# Two Helices Against a Terminase Small Subunit

The target is a terminase small subunit from unclassified *Mesorhizobium*, and the binder is a 66-residue minibinder.

Target: MTEIATPLADPVLPPVLAELLPINGILSALNPRQRIFIASYYSNGRNAAQAARDAGYASDGGSLAKNSGYALLHRRPKITAAVQRIDRILAHRFQNAFARSMDGDPHGSAVMSEVYPLLPKDMRP

Starting design: MSEEEKEEEEEELKSLFWEEAQSFLKNLEKWQRKKGISDEKFREIIKDFGKFMGPLYRALKKEIRQ

Co-folded model of the target and the binder:
Amino acid sequence: MTEIATPLADPVLPPVLAELLPINGILSALNPRQRIFIASYYSNGRNAAQAARDAGYASDGGSLAKNSGYALLHRRPKITAAVQRIDRILAHRFQNAFARSMDGDPHGSAVMSEVYPLLPKDMRP
Amino acid sequence: MSEEEKEEEEEELKSLFWEEAQSFLKNLEKWQRKKGISDEKFREIIKDFGKFMGPLYRALKKEIRQ
Repeated sequence: MTEIATPLADPVLPPVLAELLPINGILSALNPRQRIFIASYYSNGRNAAQAARDAGYASDGGSLAKNSGYALLHRRPKITAAVQRIDRILAHRFQNAFARSMDGDPHGSAVMSEVYPLLPKDMRP
Repeated sequence: MSEEEKEEEEEELKSLFWEEAQSFLKNLEKWQRKKGISDEKFREIIKDFGKFMGPLYRALKKEIRQ
């Protein structure tokens, strides 16, 4: 007997993402499955296929094209918008952290190291 | 030199450092991928880079403002 009916667990975000001021607003526009996709995507090195699997969008042995990681990132509007907003905020945070490091704030380099691996390659300095 | 001129030179220096940092980090990441260095270890390298570049920038800024 499974005692299950366990609801999907609240997603665990990387700490640097969880502390972004607009993150709760961004996530509130998403349903629970979409939130799990986002959290997995930024935790697993931006692997969209795995994030789709983690969120329950794809089944083993086959997935609907509309539920692939690529389709979710580029053609599912609420997910696409959330990723675009998060990526822009992360890029801005990295540049600001670099400027703070130049000004002698030791927090600057720590933030740089936390943010850099979350950036898409086309936004990395 | 006027205070305004010093501020302009500081902005120019900061911009130079930002442009060179972008180039340097891109080249380090290419090297990281070639050598198979983990992303986790590369995070430490980025942290050290920030700590290294700050003192260099501040030393040059002092020369501008003396």

Every structure here is modelled, and every verdict on binding is likewise computed, not measured.

## 1. G50I + K51D

The G50I + K51D candidate's affinity probably rises far above the incumbent's, so both replacements carry forward. The two positions are neighbors on the binder's helix 2. G50 offers only a backbone H-bond to the target's S101, and K51 makes slight contact with S101 and S109. In the new model, I50 rests against F98, S109 and M112, while D51 forms an H-bond to S109. The likely gain is a greasy side chain where glycine had none, though the two changes can't be separated. A few older contacts disappear, including L25 with the target's F94.

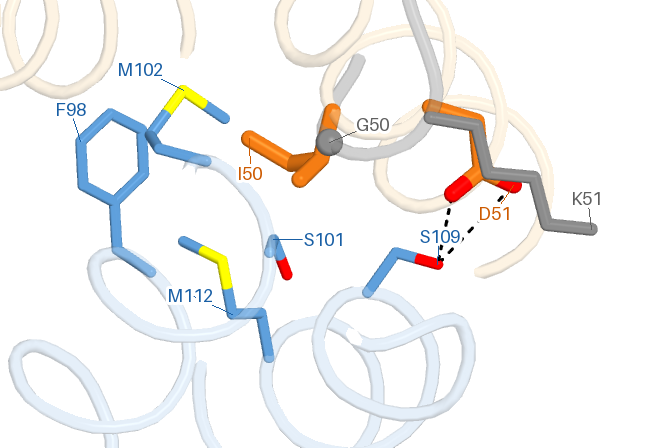
G50I + K51D beside the target's F98, S101, M102, S109 and M112, with the old side chains in gray, the new ones in orange and the target in blue. Dashes in these pictures mark polar contacts in a single prediction; some don't hold up in repeat predictions, and the text doesn't count them.

## 2. F17R + W18M + K47Y

On this prediction, F17R + W18M + K47Y would make binding much weaker, and the incumbent stays. On helix 1, F17 touches the target's F98, and W18 covers F94, Q95 and F98. On helix 2, K47 lies along S109, A110 and S113. The model can't place the new candidate reliably, so its contacts can't be read. One plausible problem is that F17R puts a charge where an aromatic ring met F98, but any of the three could be to blame.

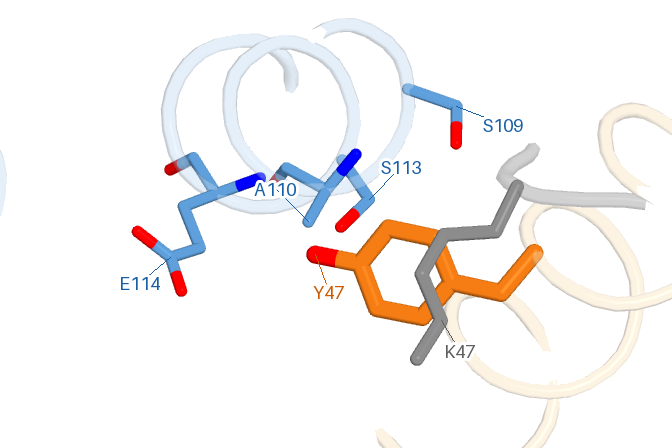
K47Y laid onto the earlier design's pose, near the target's S109, A110, S113 and E114.

## 3. K14Y + Q22A + K47R

Next to the incumbent, the K14Y + Q22A + K47R candidate is predicted to bind the target about equally well, so nothing carries forward. K14, on helix 1, holds a salt bridge with the target's D103. Y14 gives that up, settles against F98, A99 and M102, and H-bonds to the backbone of A99. Q22A removes a light touch on P125. On helix 2, R47 keeps S109 and A110 but loses S113. Perhaps the tyrosine's new contacts simply offset the lost charge pair.

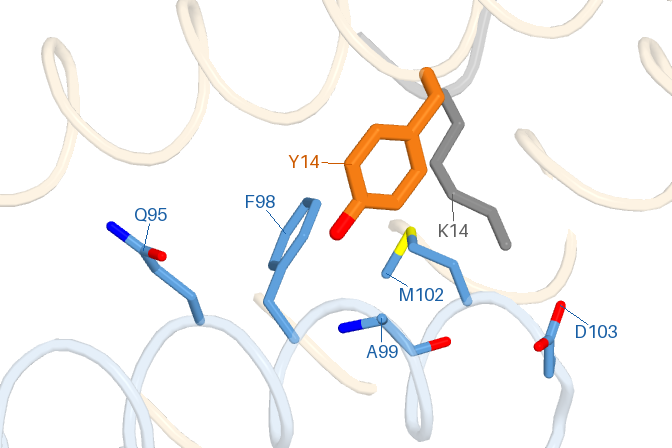
K14Y beside the target's Q95, F98, A99, M102 and D103.

## 4. A21L + R43M

Put simply, A21L + R43M is predicted to make this binder stick to the target less tightly, and the incumbent is kept. A21 on helix 1 sits against the target's F98, and R43 on helix 2 against S113. Both new side chains touch more: L21 adds M102, and M43 reaches F94, M112, S113 and Y116. But the whole pose shifts. K14 loses its salt bridge with D103, and W18 lets go of F94 and Q95. The local gains probably don't repay those losses, and which replacement causes the shift is unclear.

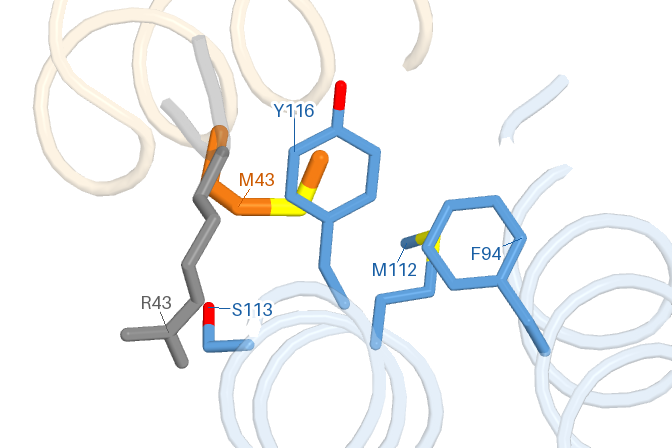
R43M near the target's F94, M112, S113 and Y116, with the old binder laid onto the new pose.

## 5. D51E + R58K

The D51E + R58K candidate's affinity probably sinks far below the incumbent's, so neither change is adopted. Both residues are on helix 2. E51 keeps the H-bond to the target's S109 and also rests against it. R58 is a different story: its side chain H-bonds to the backbone of S101 and M102 and lies against G104, whereas K58 makes no lasting contact. Since position 51 keeps its bond, the loss at 58 is the likelier cause. Lysine keeps the positive charge, so charge alone does not seem to be enough here.

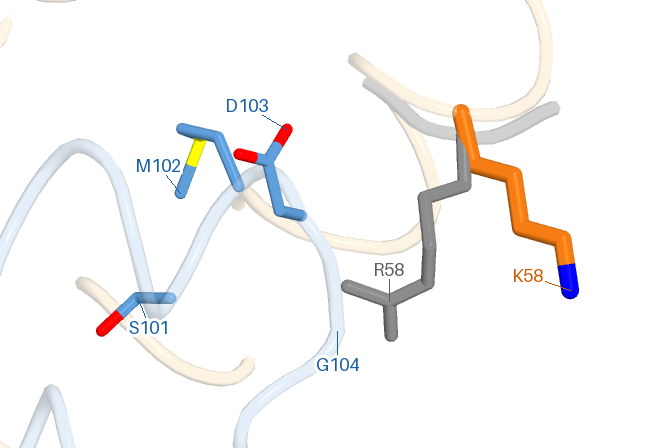
R58K beside the target's S101, M102, D103 and G104.

## 6. W18E + K34E + R43K

On this prediction, W18E + K34E + R43K would make binding much weaker, and the incumbent is unchanged. W18 spreads over the target's F94, Q95 and F98 from helix 1. K34, at the far end of that helix, has no steady partner, and R43 on helix 2 touches S113. With the replacements in place, the model finds no dependable way to dock the binder. W18E is the natural suspect, since it swaps a large aromatic for a charged side chain facing two phenylalanines, but the trial doesn't isolate it.

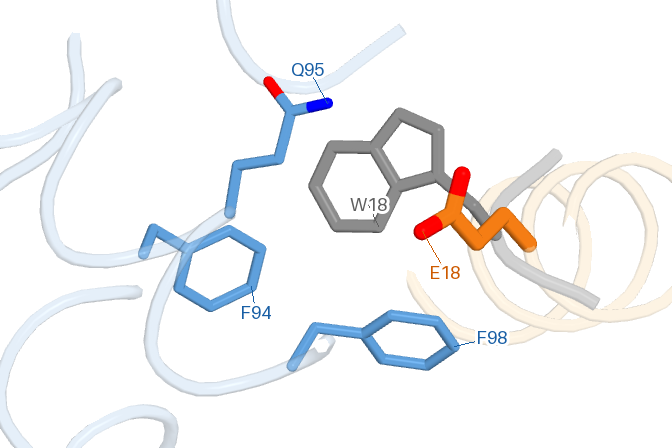
W18E laid onto the earlier design's pose, near the target's F94, Q95 and F98.

## 7. K14W + L25D + E29Q

Next to the incumbent, the K14W + L25D + E29Q candidate is predicted to bind the target much worse, so all three are dropped. These are helix 1 positions. K14 pairs with the target's D103. L25 lies against Y116 and H-bonds to it through its backbone. E29 contacts and H-bonds to Y116 and forms a salt bridge with R124. None of this can be traced in the new candidate, whose placement is too uncertain. Neutral Q29 can't form a salt bridge, and D25 brings charge to a greasy contact; either may contribute.

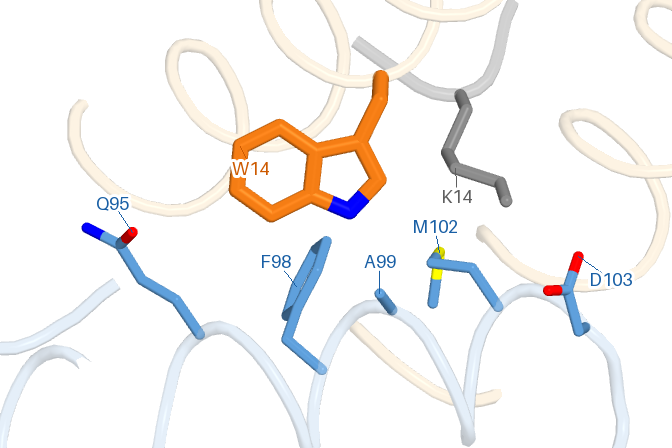
K14W near the target's Q95, F98, A99, M102 and D103.

## 8. F17Y + Q22E + L25R

Put simply, F17Y + Q22E + L25R is predicted to make this binder stick to the target far less tightly, and the incumbent holds. Again all three sit on helix 1. F17 meets the target's F98, Q22 grazes P125, and L25 covers Y116. The resulting complex isn't modelled with enough certainty to say what replaces those contacts. F17Y is a mild change, while L25R trades a greasy side chain for a charged one, which makes it the more likely culprit, though not a proven one.

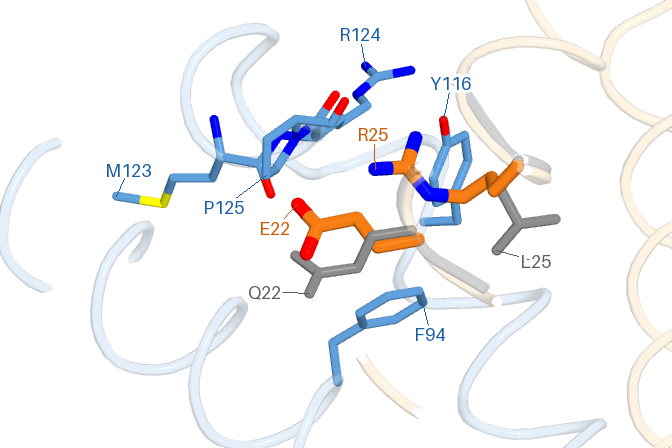
L25R + Q22E laid onto the earlier design's pose, near the target's F94, Y116, M123, R124 and P125.

## 9. K14Y + R43K + K47R

The K14Y + R43K + K47R candidate's affinity probably rises above the incumbent's, and all three replacements carry forward with I50 and D51. Y14 exchanges the salt bridge with the target's D103 for contact with F98, A99 and M102. K43 stays on S113 and adds a salt bridge with E114. R47 remains against S109 and A110, and now H-bonds to S113. K14Y and K47R came out level in trial 3 alongside Q22A, so R43K may supply the difference, though the absence of Q22A could matter too.

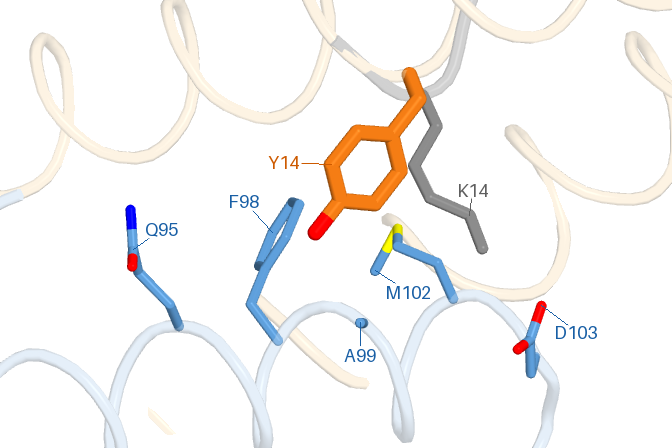
K14Y beside the target's Q95, F98, A99, M102 and D103.

## 10. Y14M + I50F

On this prediction, Y14M + I50F would make binding much weaker, so Y14 and I50 stay. M14 on helix 1 still touches the target's F98 and M102 but loses A99. F50 on helix 2 keeps F98, S109 and M112 and even adds F94. Meanwhile A21 and M53, both unchanged, lose their contact with F98. The larger ring at position 50 may disturb its surroundings, but the contacts don't fully account for so large a drop.

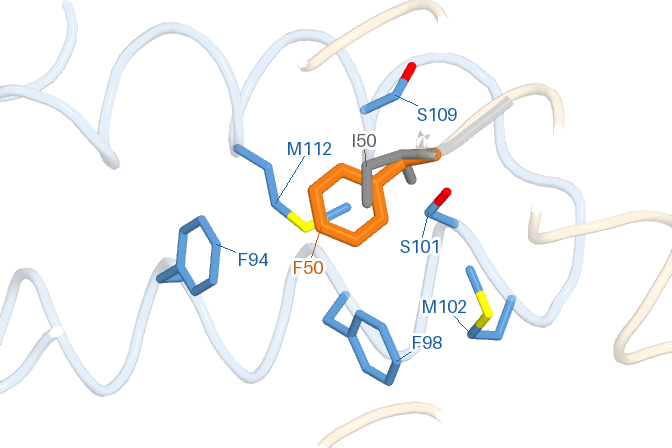
I50F beside the target's F94, F98, S101, M102, S109 and M112.

## 11. K26I + R33Q + K43E

Next to the incumbent, the K26I + R33Q + K43E candidate is predicted to bind the target worse, and no change is kept. On helix 1, I26 gains contact with the target's P125, where K26 only brushed Y116 and R124. R33Q removes a positive charge lying close to R124. On helix 2, E43 still touches S113 but loses the salt bridge with E114. Putting a negative charge near a negative residue is the likeliest cost, though the three changes come as a set.

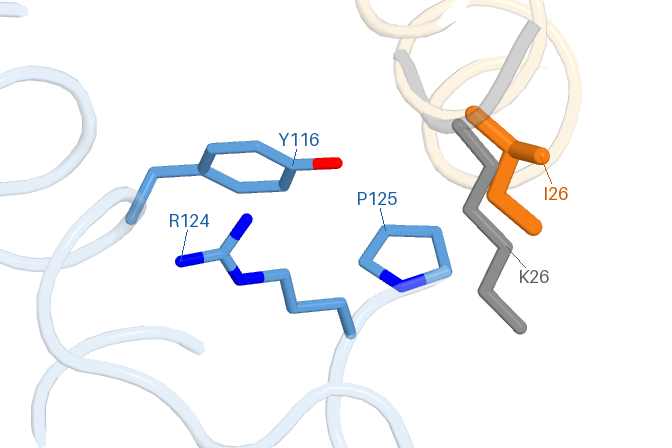
K26I beside the target's Y116, R124 and P125.

## 12. F17S + I50F + D51N

Put simply, F17S + I50F + D51N is predicted to make this binder stick to the target far less tightly, and the incumbent remains. F17 on helix 1 now has only light contact with the target's F98 and M102. On helix 2, I50 covers F98, S109 and M112, and D51 H-bonds to S109. The model gives no trustworthy arrangement for the candidate. F17S does remove greasy surface, but the result can't be pinned on one replacement.

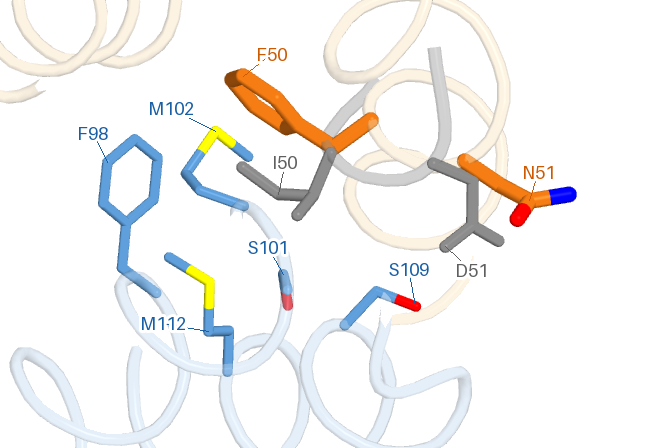
I50F + D51N laid onto the earlier design's pose, near the target's F98, S101, M102, S109 and M112.

## 13. Q22N + K26R + Y57W

The Q22N + K26R + Y57W candidate's affinity probably stays about level with the incumbent's, so the incumbent is retained. N22 on helix 1 keeps Q22's contact with the target's P125. R26, on the same helix, gains side-chain H-bonds to the backbone of R124 and P125. W57 on helix 2 rests on M102 just as Y57 does. Each replacement resembles what it replaces, which probably explains the small effect; the new H-bonds bring no clear predicted benefit.

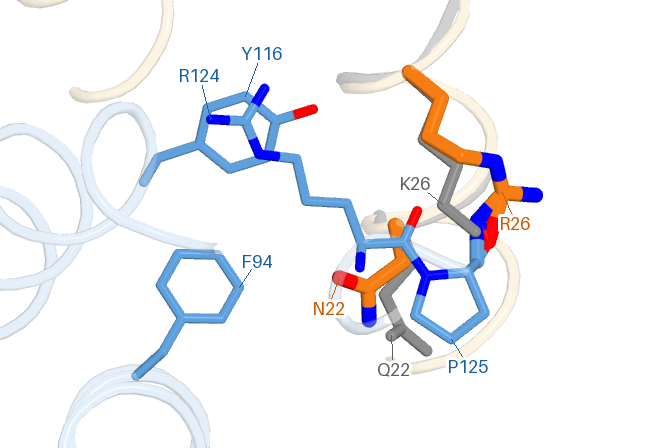
K26R + Q22N beside the target's F94, Y116, R124 and P125.

## 14. F17L + I50F + D51K

On this prediction, F17L + I50F + D51K would make binding weaker, and none of the three is adopted. L17 on helix 1 touches the target's F98 and M102 as lightly as F17 does. On helix 2, F50 keeps all of I50's partners: F98, S109 and M112. K51 loses the H-bond to S109, leaving only a faint contact. Elsewhere, E29 no longer rests against Y116, and R58 drops its H-bond to the backbone of M102. The lost polar bonds probably matter, but no single change can be blamed.

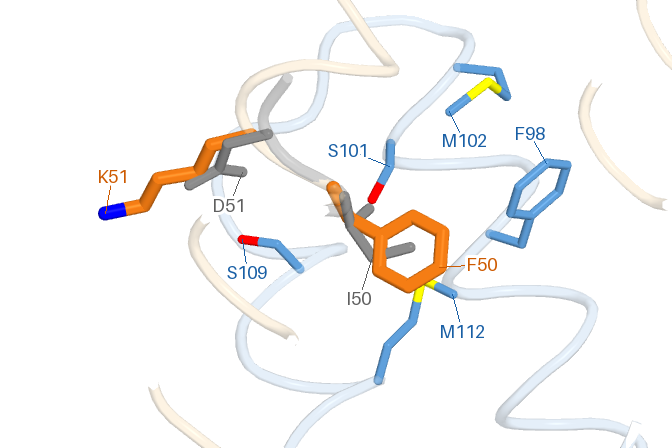
I50F + D51K beside the target's F98, S101, M102, S109 and M112.

## 15. Q22E + F42M + K43N

Next to the incumbent, the Q22E + F42M + K43N candidate is predicted to bind the target worse, so the incumbent stands. Q22 on helix 1 loses its contact with the target's P125 on becoming glutamate. On helix 2, M42 no longer reaches Y116, which F42 covers, and N43 keeps S113 but not E114. Uncharged asparagine can't form the salt bridge lysine had. All three positions give something up, and a new H-bond from Y14 to the backbone of A99 apparently doesn't compensate.

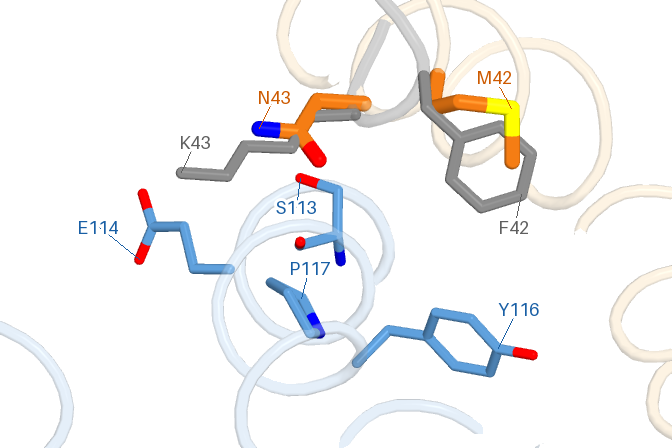
K43N + F42M beside the target's S113, E114, Y116 and P117.

## 16. N27E + E29D + F52K

Put simply, N27E + E29D + F52K is predicted to make this binder stick to the target more tightly, and all three replacements carry forward. On helix 1, D29 keeps everything E29 had: contact and an H-bond with the target's Y116, and the salt bridge with R124. Position 27 on helix 1 and position 52 on helix 2 have no steady target contact before or after. L25 gains F94 and F42 gains P117, both modest changes. The contacts alone don't say which replacement helps.

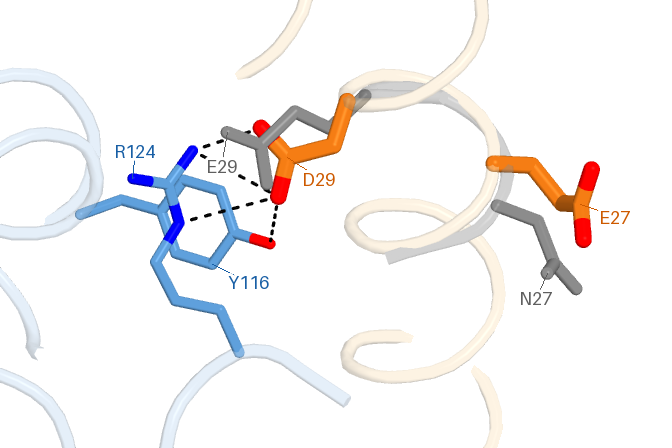
E29D + N27E near the target's Y116 and R124.

## The design that remains

The last candidate is the overall best, with predicted binding far stronger than the starting design's. It carries K14Y, N27E, E29D, R43K, K47R, G50I, K51D and F52K.

Final design: MSEEEKEEEEEELYSLFWEEAQSFLKELDKWQRKKGISDEKFKEIIRDFIDKMGPLYRALKKEIRQ

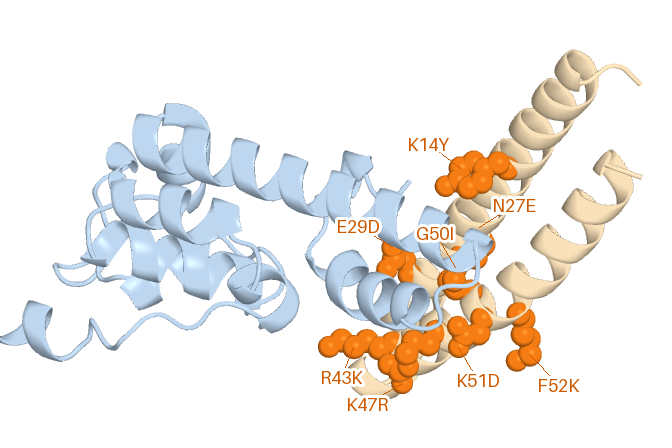
The whole final complex, with the target in pale blue, the binder in pale orange and the side chains that differ from the start as orange spheres.

## What this target wants from a binder

The predictions favor a greasy center with charged and polar contacts around it. On helix 1, W18 and L25 cover the target's F94, F98 and Y116, and every set that put a charge at either position fared far worse. Y14 suits F98, A99 and M102, though its benefit appears only alongside other changes. On helix 2, I50 fills a spot that glycine leaves empty. Phenylalanine there lost in all three trials, always in company, so extra size is a risk.

Around that center, charge and shape both count. Position 29 wants an acid for R124, and aspartate serves as well as glutamate in the contacts. Position 43 does best as lysine, facing E114; methionine, glutamate and asparagine all came in weaker sets. D51 offers an H-bond to S109, and R58 should stay arginine, since lysine loses its hold on the backbone of S101 and M102. F42 is worth keeping against Y116. Positions 22, 26 and 57 tolerate close relatives, but the sets with glutamate at 22 or isoleucine at 26 did worse.

Above all, the predictions warn against charge on the greasy face of helix 1, and against judging a replacement by its own contacts alone: several gained touches while the design as a whole lost ground.